# Minibinder substitutions against a Pseudomonas DUF7684 family protein

The target is a DUF7684 family protein from an unclassified Pseudomonas, possibly a single domain of it.

Target sequence: MMEKCKNGRILLVTDVEYLEEGLGFGWVPYVVLITAYSKPSVEGVVLCKLVNMLLGRGAKSFICAGPFSEALHDEIDRVIYERCEYFHAEEELEVTTTYHDDEPVDDVVGYFVYGASIPDTKSGGLLAIIGEGGQEVRDCLNKYVTKDALK

The site is acidic and spans several helices, the strand from Thr96 to His100, and neighbouring loops. A 94-residue minibinder meets it mainly through its second helix, with loops near both ends contributing.

Starting binder: LRIHISLSKMNVEELKKIKEKLVKEAKKDEFTLLEIRDILKYFYELINVAYFKSLKTGDEEYKKLVEESKKDLEEAKKKLEEYFKKEGIPYPFS

Modelled complex:
Amino acid sequence: MMEKCKNGRILLVTDVEYLEEGLGFGWVPYVVLITAYSKPSVEGVVLCKLVNMLLGRGAKSFICAGPFSEALHDEIDRVIYERCEYFHAEEELEVTTTYHDDEPVDDVVGYFVYGASIPDTKSGGLLAIIGEGGQEVRDCLNKYVTKDALK
Amino acid sequence: LRIHISLSKMNVEELKKIKEKLVKEAKKDEFTLLEIRDILKYFYELINVAYFKSLKTGDEEYKKLVEESKKDLEEAKKKLEEYFKKEGIPYPFS
């Protein structure tokens, strides 16, 4: 579901199950927040396909949030590194990855909405992928959106 | 190049030390692709974190760090560009 943040950026909040349906229509998800509040039960192949798709669409930043966020971050880094080394995707050398495993949720969400602005993502889309256990992050995101912005 | 703690947990003095380390790493004569990515990744993370902390705190030291780090990043990119040209590697920063 697409929403407009108070800073004017377009936000899509979804889970992996509905990702392709939610990515319709012409914008690029430049900053991606992925929650990691439950131990991964999904195969690494599914994560790899998701990350490859997001990178192909122009993602510039991956923000991993939750108790398992370091493991998620490391796997995303592995995918990016393989693309740079073996597939000559050198433009992805600038893609950032961060993990946030014991920070206040409001700080992580604020960083996602306002802080992760370079390489130039200021006009780009915000994508939040909320997995199992990520309800606090979803609730916090609602503080940053305007209900009347998208019609 | 590995940073053992997330930059988001650092104060302005710690972030300044990270910036100095990145500037030093960018002055090397040779690089692996991993080293280049780490330098760029952490420069961008540093600037983003400092920018967000400047918004949260209003502390001018974070704002000053953002400005200085942007300049240092541009200088680092120029040195990396020279390395790419010397090695015949396509320059990715367009």
């Amino acid at each position: 579901m697409m929403e407009k943040c108070k800073n004017g950026r377009i936000l899509l909040v979804t889970d992996v199950e509905y990702l392709e349906e939610g990515l319709g229509f012409g914008w690029v998800p430049y900053v991606v927040l992925i929650t990691a509040y439950s131990k991964p039960s999904v195969e690494g192949v599914v994560l790899c396909k998701l990350v490859n798709m997001l990178l192909g669409r122009g993602a510039k930043s991956f923000i991993c949030a939750g108790p398992f966020s370091e493991a998620l971050h490391d796997e995303i880094d592995r995918v990016i590194y393989e693309r740079c080394e073996y597939f000559h995707a050198e433009e992805e050398l600038e893609v950032t990855t961060t993990y946030h495993d014991d920070e206040p949720v409001d700080d992580v969400v604020g960083y996602f909405v306002y802080g992760a602005s370079i390489p130039d993502t200021k006009s780009g889309g915000l994508l939040a992928i909320i997995g199992e256990g990520g309800q606090e992050v979803r609730d916090c995101l609602n503080k940053y959106v305007t209900k009347d912005a998208l019609k | 190049l590995r940073i053992h703690i997330s930059l988001s947990k650092m104060n302005v003095e710690e972030l300044k030390k990270i910036k100095e380390k990145l500037v030093k790493e960018a002055k090397k004569d040779e690089f692996t692709l991993l080293e280049i990515r780490d330098i760029l990744k952490y420069f961008y993370e540093l600037i983003n974190v400092a920018y967000f902390k400047s918004l949260k705190t209003g502390d001018e030291e974070y704002k000053k760090l953002v400005e200085e780090s942007k300049k240092d990043l541009e200088e680092a990119k120029k040195k990396l560009e020279e390395y790419f040209k010397k090695e015949g590697i396509p320059y990715p920063f367009s």

Every structure and every effect on binding here is a computed prediction, with nothing measured. Each mutant carries one substitution in the incumbent, the best binder so far, and is compared with it.

## 1. Leucine 33 to arginine

Changing leucine 33 to arginine leaves the binder about as sticky toward the target in the prediction. Leu33, in the second helix, rests against the target's Cys84, Glu85 and Leu93, whereas arginine only grazes them. A positive charge near an acidic surface may offset the looser fit. The starting design remains the incumbent.

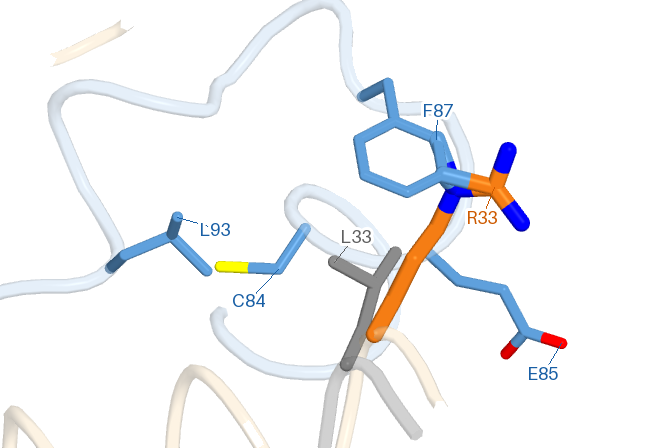
Leucine 33 (gray) to arginine (orange), with the target's Cys84, Glu85, Phe87 and Leu93 in blue. Only one of the repeated predictions is pictured each time, with dashes for its possible hydrogen bonds; only those that persist from model to model count as bonds in the text.

## 2. Tyrosine 51 to phenylalanine

Benchmarked against the incumbent, the tyrosine 51 to phenylalanine mutant ranks about equally for predicted binding. Either ring, projecting from the second helix, just brushes the target's Tyr114 and Gly115, so the hydroxyl appears to contribute little. Tyr51 stays.

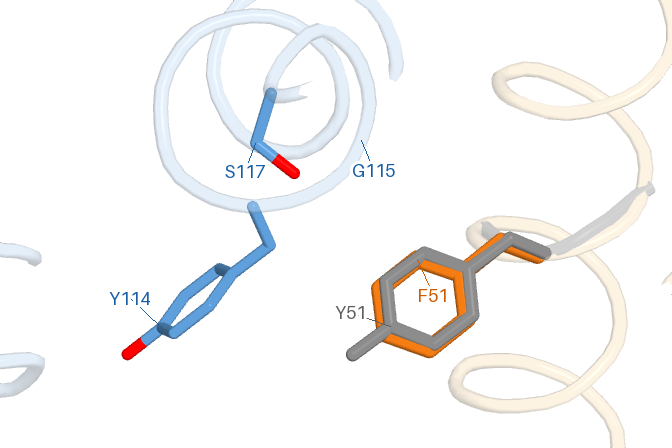
Tyrosine 51 to phenylalanine, beside the target's Tyr114, Gly115 and Ser117.

## 3. Phenylalanine 52 to isoleucine

The predicted consequence of phenylalanine 52 to isoleucine is greatly weakened binding. Phe52, in the second helix, lies across the target's Asp107, Gly110, Tyr111 and Gly115, while isoleucine makes only glancing contact in this area. The binder's Tyr44, Asn48 and Val49 also lose contacts. Glycines leave room on a helix surface, which a broad, flat ring probably fills better than a short, branched chain. Phe52 stays.

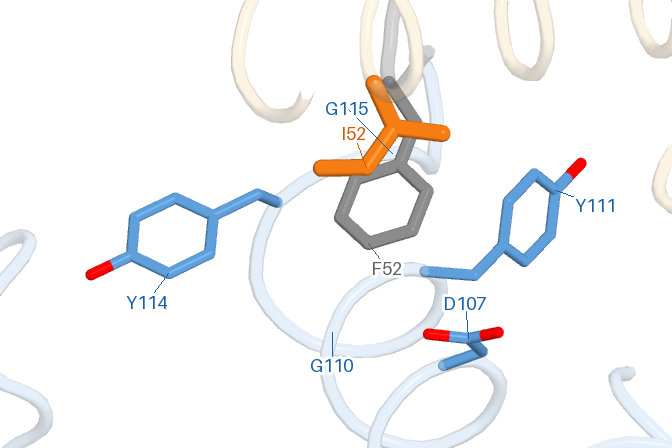
Phenylalanine 52 to isoleucine, with the target's Asp107, Gly110, Tyr111, Tyr114 and Gly115.

## 4. Serine 6 to proline

Following serine 6 to proline, the modelled complex is more stable. Ser6, in the binder's opening loop, hydrogen-bonds to the backbone of the target's Tyr99, and proline trades that bond for packing against the same residue. Farther away, the binder's Arg37 gains a hydrogen bond to the backbone of target Glu92. Proline restricts backbone rotation and may hold the loop in a suitable shape. This mutant becomes the incumbent.

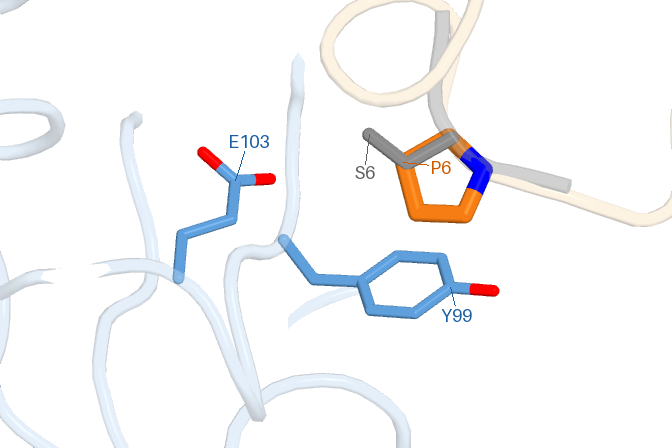
Serine 6 to proline, near the target's Tyr99 and Glu103.

## 5. Phenylalanine 84 to glutamate

Predicted binding after phenylalanine 84 to glutamate is weaker. Phe84, in the third helix, only skims the target's Glu90, and glutamate finds no lasting partner. The binder's Ile36 and Arg37 lose contacts with target Leu93, although its Tyr91 gains one. Repulsion from Glu90 is a plausible cause, as is losing a ring that may support the binder's own fold. Phe84 is retained.

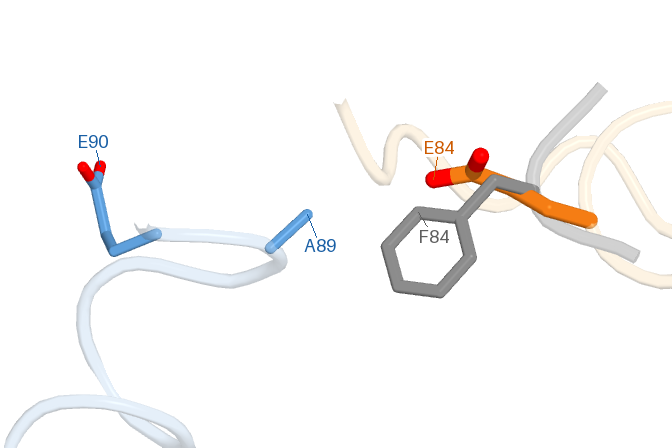
Phenylalanine 84 to glutamate, beside the target's Ala89 and Glu90.

## 6. Lysine 9 to phenylalanine

As a result of lysine 9 to phenylalanine, predicted affinity is essentially neither gained nor lost. Lys9, in the opening loop, forms salt bridges with the target's Asp101 and Asp102, while phenylalanine has no persistent contact. The loop rearranges: Pro6 leaves target Tyr99, the binder's His4 takes its place, and its Arg2 pairs with target Glu70 and Asp74. These new contacts may compensate. The incumbent is unchanged.

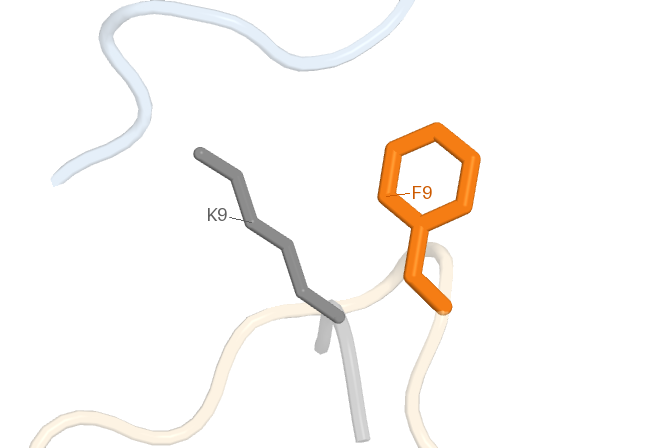
Lysine 9 to phenylalanine, with the old binder laid onto the new pose and no target residue near enough to draw.

## 7. Phenylalanine 93 to asparagine

Changing phenylalanine 93 to asparagine makes the modelled binder neither appreciably more nor less sticky. Phe93, in the tail loop, nestles against the target's Glu91, Leu93 and Glu94, and the smaller, polar asparagine keeps none of these contacts. The binder's Arg2 and His4 engage as in mutant 6, which may mask a local cost. Phe93 stays.

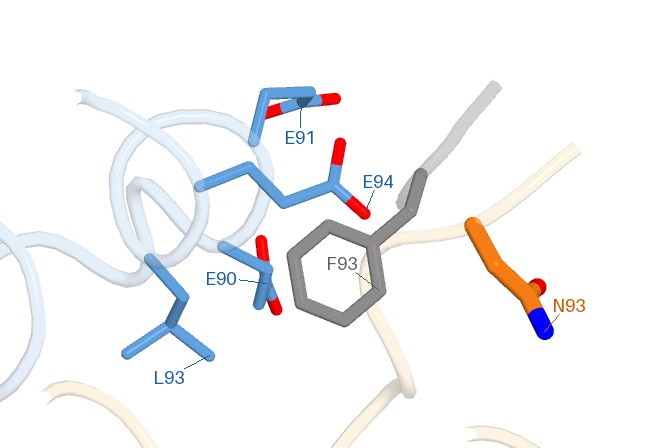
Phenylalanine 93 to asparagine, with the target's Glu90, Glu91, Leu93 and Glu94.

## 8. Leucine 33 to aspartate

Set against the incumbent, the leucine 33 to aspartate mutant ranks lower for predicted binding. Aspartate gives up leucine's packing on the target's Cys84, Glu85 and Leu93 and touches target Phe87 instead. The binder's Arg37 loses its hydrogen bonds to the backbone of target Glu92 and Leu93. Since arginine is tolerated at position 33 despite poor packing, the likelier problem is a short, negative side chain near Glu85. Leu33 is kept.

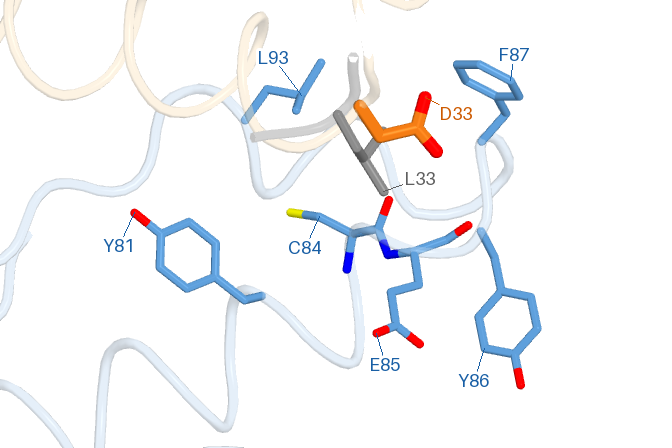
Leucine 33 to aspartate, among the target's Tyr81, Cys84, Glu85, Phe87 and Leu93.

## 9. Isoleucine 89 to arginine

Isoleucine 89 to arginine has the predicted consequence of strengthening binding. Ile89, in the tail loop, has no regular partner on the target, whereas the long, positive arginine forms a salt bridge with target Glu90. The binder's Ser94 also gains a hydrogen bond to target Glu94, and its Tyr44 packs against target Pro119. The new charge pair plausibly anchors the tail. This mutant, carrying Pro6 and Arg89, becomes the incumbent.

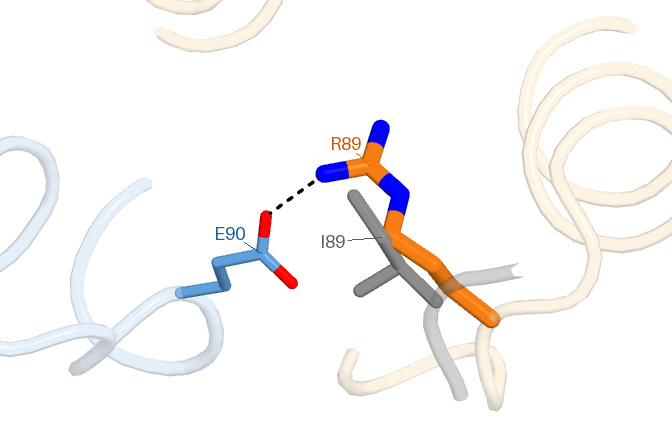
Isoleucine 89 to arginine, with the target's Glu90.

## 10. Proline 6 to alanine

Following proline 6 to alanine, the complex is predicted to be less stable. Alanine still touches the target's Tyr99, so that contact alone does not account for proline's advantage. Amid other shifts, the binder's Tyr44 and Ile47 lose their packing on target Ile118. A more flexible loop may position the binder less well. Pro6 stays.

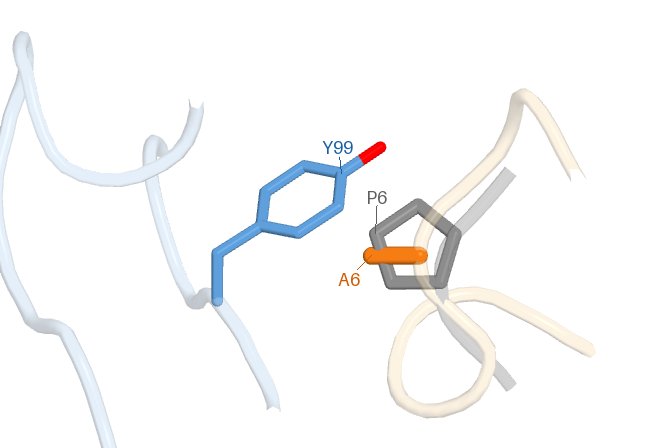
Proline 6 to alanine, against the target's Tyr99.

## 11. Proline 6 to valine

Computed binding after proline 6 to valine is much weaker. Valine also packs against the target's Tyr99, but the binder's Ile36, Phe52 and Pro92 each lose a contact. These changes do not readily explain so large a drop. With serine, alanine and valine all behind proline, backbone shape probably matters more here than hydrophobicity. Pro6 is retained.

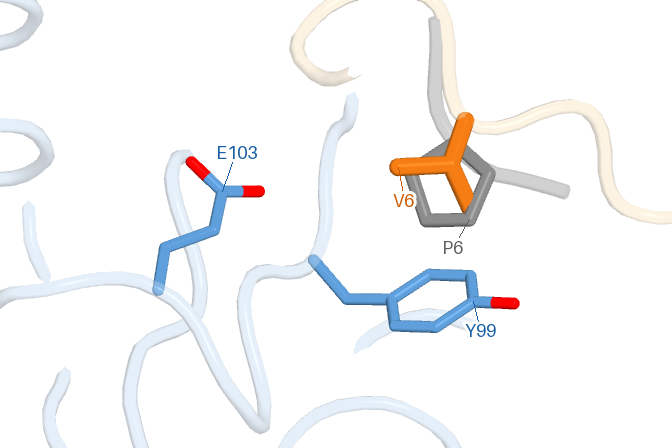
Proline 6 to valine, near the target's Tyr99 and Glu103.

## 12. Tyrosine 44 to threonine

With tyrosine 44 changed to threonine, no clear affinity is gained or lost in the prediction. Tyr44, midway along the second helix, hydrogen-bonds to the target's Glu94 and packs against Glu94, Thr96, Ile118 and Pro119. Threonine reaches only Thr96. The binder's Arg2 and His4 contacts reappear and may compensate, but the tolerance of so much lost surface is not well explained. The incumbent keeps Tyr44.

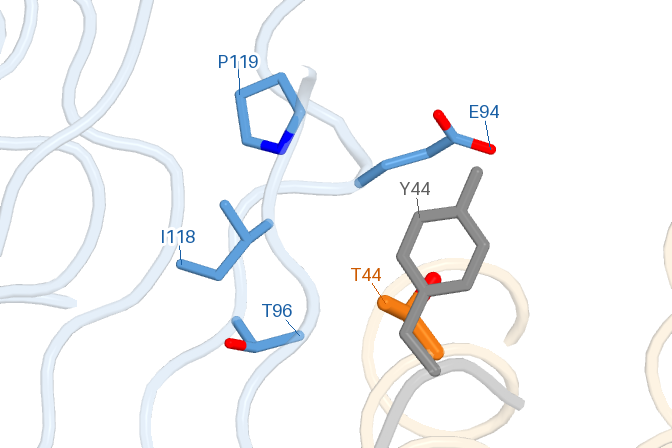
Tyrosine 44 to threonine, with the target's Glu94, Thr96, Ile118 and Pro119.

## 13. Histidine 4 to aspartate

Histidine 4 to aspartate leaves the binder's predicted stickiness about where it is. Both side chains, in the opening loop, sit at the fringe of the target's Tyr99. The added negative charge is probably too peripheral to matter. His4 stays.

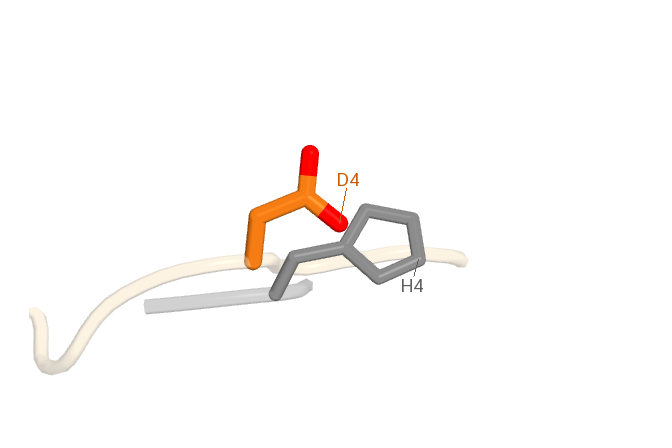
Histidine 4 to aspartate, with no target residue close enough to draw.

## 14. Arginine 89 to glutamine

Compared with the incumbent, the arginine 89 to glutamine mutant ranks lower for predicted binding. Glutamine is long and polar but uncharged, and it replaces the salt bridge to the target's Glu90 with no stable contact. The binder's Arg2 and His4 engage again, yet do not make up the difference. This suggests that polarity alone is insufficient at position 89, and Arg89 is kept.

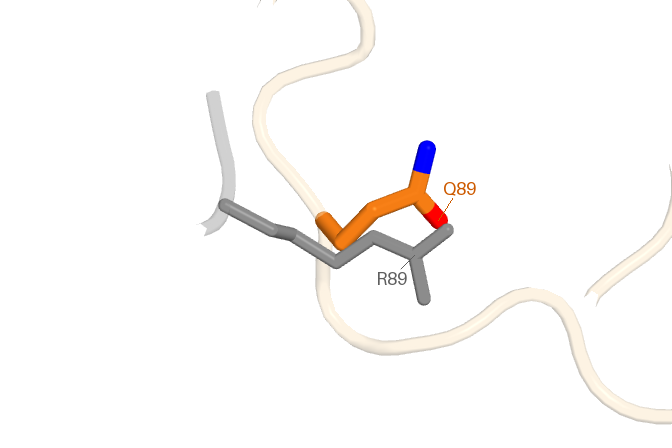
Arginine 89 to glutamine, with the old binder laid onto the new pose and no target residue within drawing range.

## 15. Arginine 89 to alanine

The expected consequence of arginine 89 to alanine is weakened binding. The salt bridge to the target's Glu90 disappears, and the binder's tail loosens: its Phe93 leaves target Glu91, and its Ser94 loses a hydrogen bond to target Glu94. Isoleucine, glutamine and alanine all lack the bridge and all trail arginine, pointing to positive charge with enough reach. Arg89 stays.

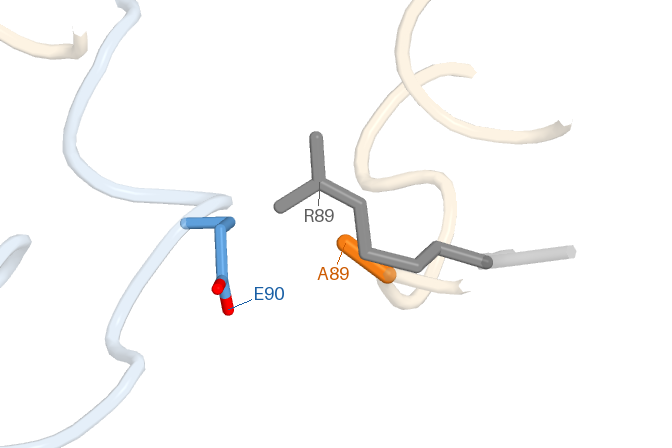
Arginine 89 to alanine, with the target's Glu90.

## 16. Asparagine 48 to aspartate

Following asparagine 48 to aspartate, the computed complex is less stable. Asn48, in the second helix, fits against the target's Tyr111, Gly115 and Ala116 and hydrogen-bonds to the backbone of Ser117 and Ile118. Aspartate keeps the packing and bonds to both the backbone and side chain of Ser117, but loses the bond to Ile118. It lacks asparagine's side-chain hydrogen-bond donor, and enclosing its charge is probably costly. Asn48 is retained.

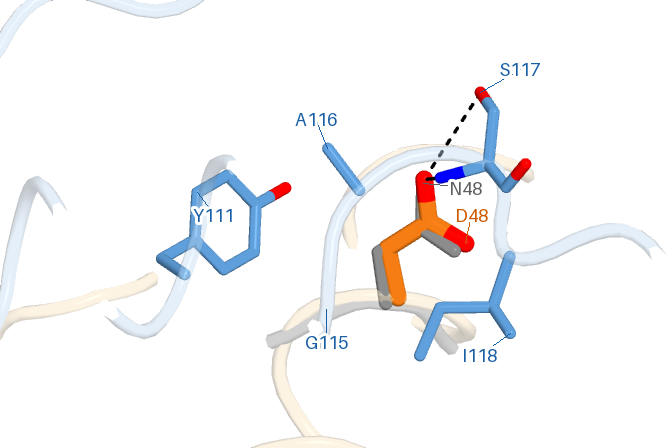
Asparagine 48 to aspartate, with the target's Tyr111, Gly115, Ala116, Ser117 and Ile118.

## The resulting binder

The best design is mutant 9, which combines serine 6 to proline with isoleucine 89 to arginine. Its predicted binding is far better than that of the starting design, and its interface is modelled with confidence.

Final binder: LRIHIPLSKMNVEELKKIKEKLVKEAKKDEFTLLEIRDILKYFYELINVAYFKSLKTGDEEYKKLVEESKKDLEEAKKKLEEYFKKEGRPYPFS

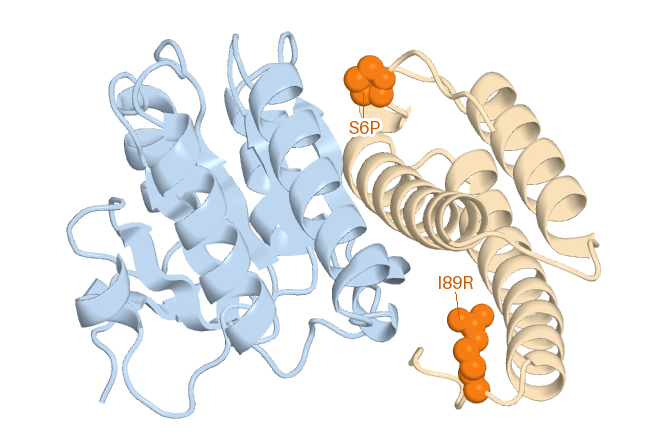
The whole final complex, with the target pale blue, the binder pale orange, and the substituted Pro6 and Arg89 side chains as orange spheres.

## What this target wants

The predictions favor a helix that presents a flat aromatic ring at binder position 52, over the target's Gly110, Tyr111 and Gly115, and a neutral amide at position 48, against the backbone of target Ser117 and Ile118. On the same helix, Arg37 pairs with target Asp77 and Lys41 hydrogen-bonds to target His73 and Thr97, although neither binder position is varied here.

In the binder's loops, the predictions favor proline at position 6, beside target Tyr99, and a long, positive side chain at position 89, reaching target Glu90. Binder positions 4, 9, 44, 51 and 93 each tolerate the one substitution tried, so an extensive contact is not necessarily an essential one.

The changes to avoid, as modelled, are acidic residues at binder positions 33, 48 and 84, uncharged residues at 89, alanine at 6, and especially valine at 6 or isoleucine at 52.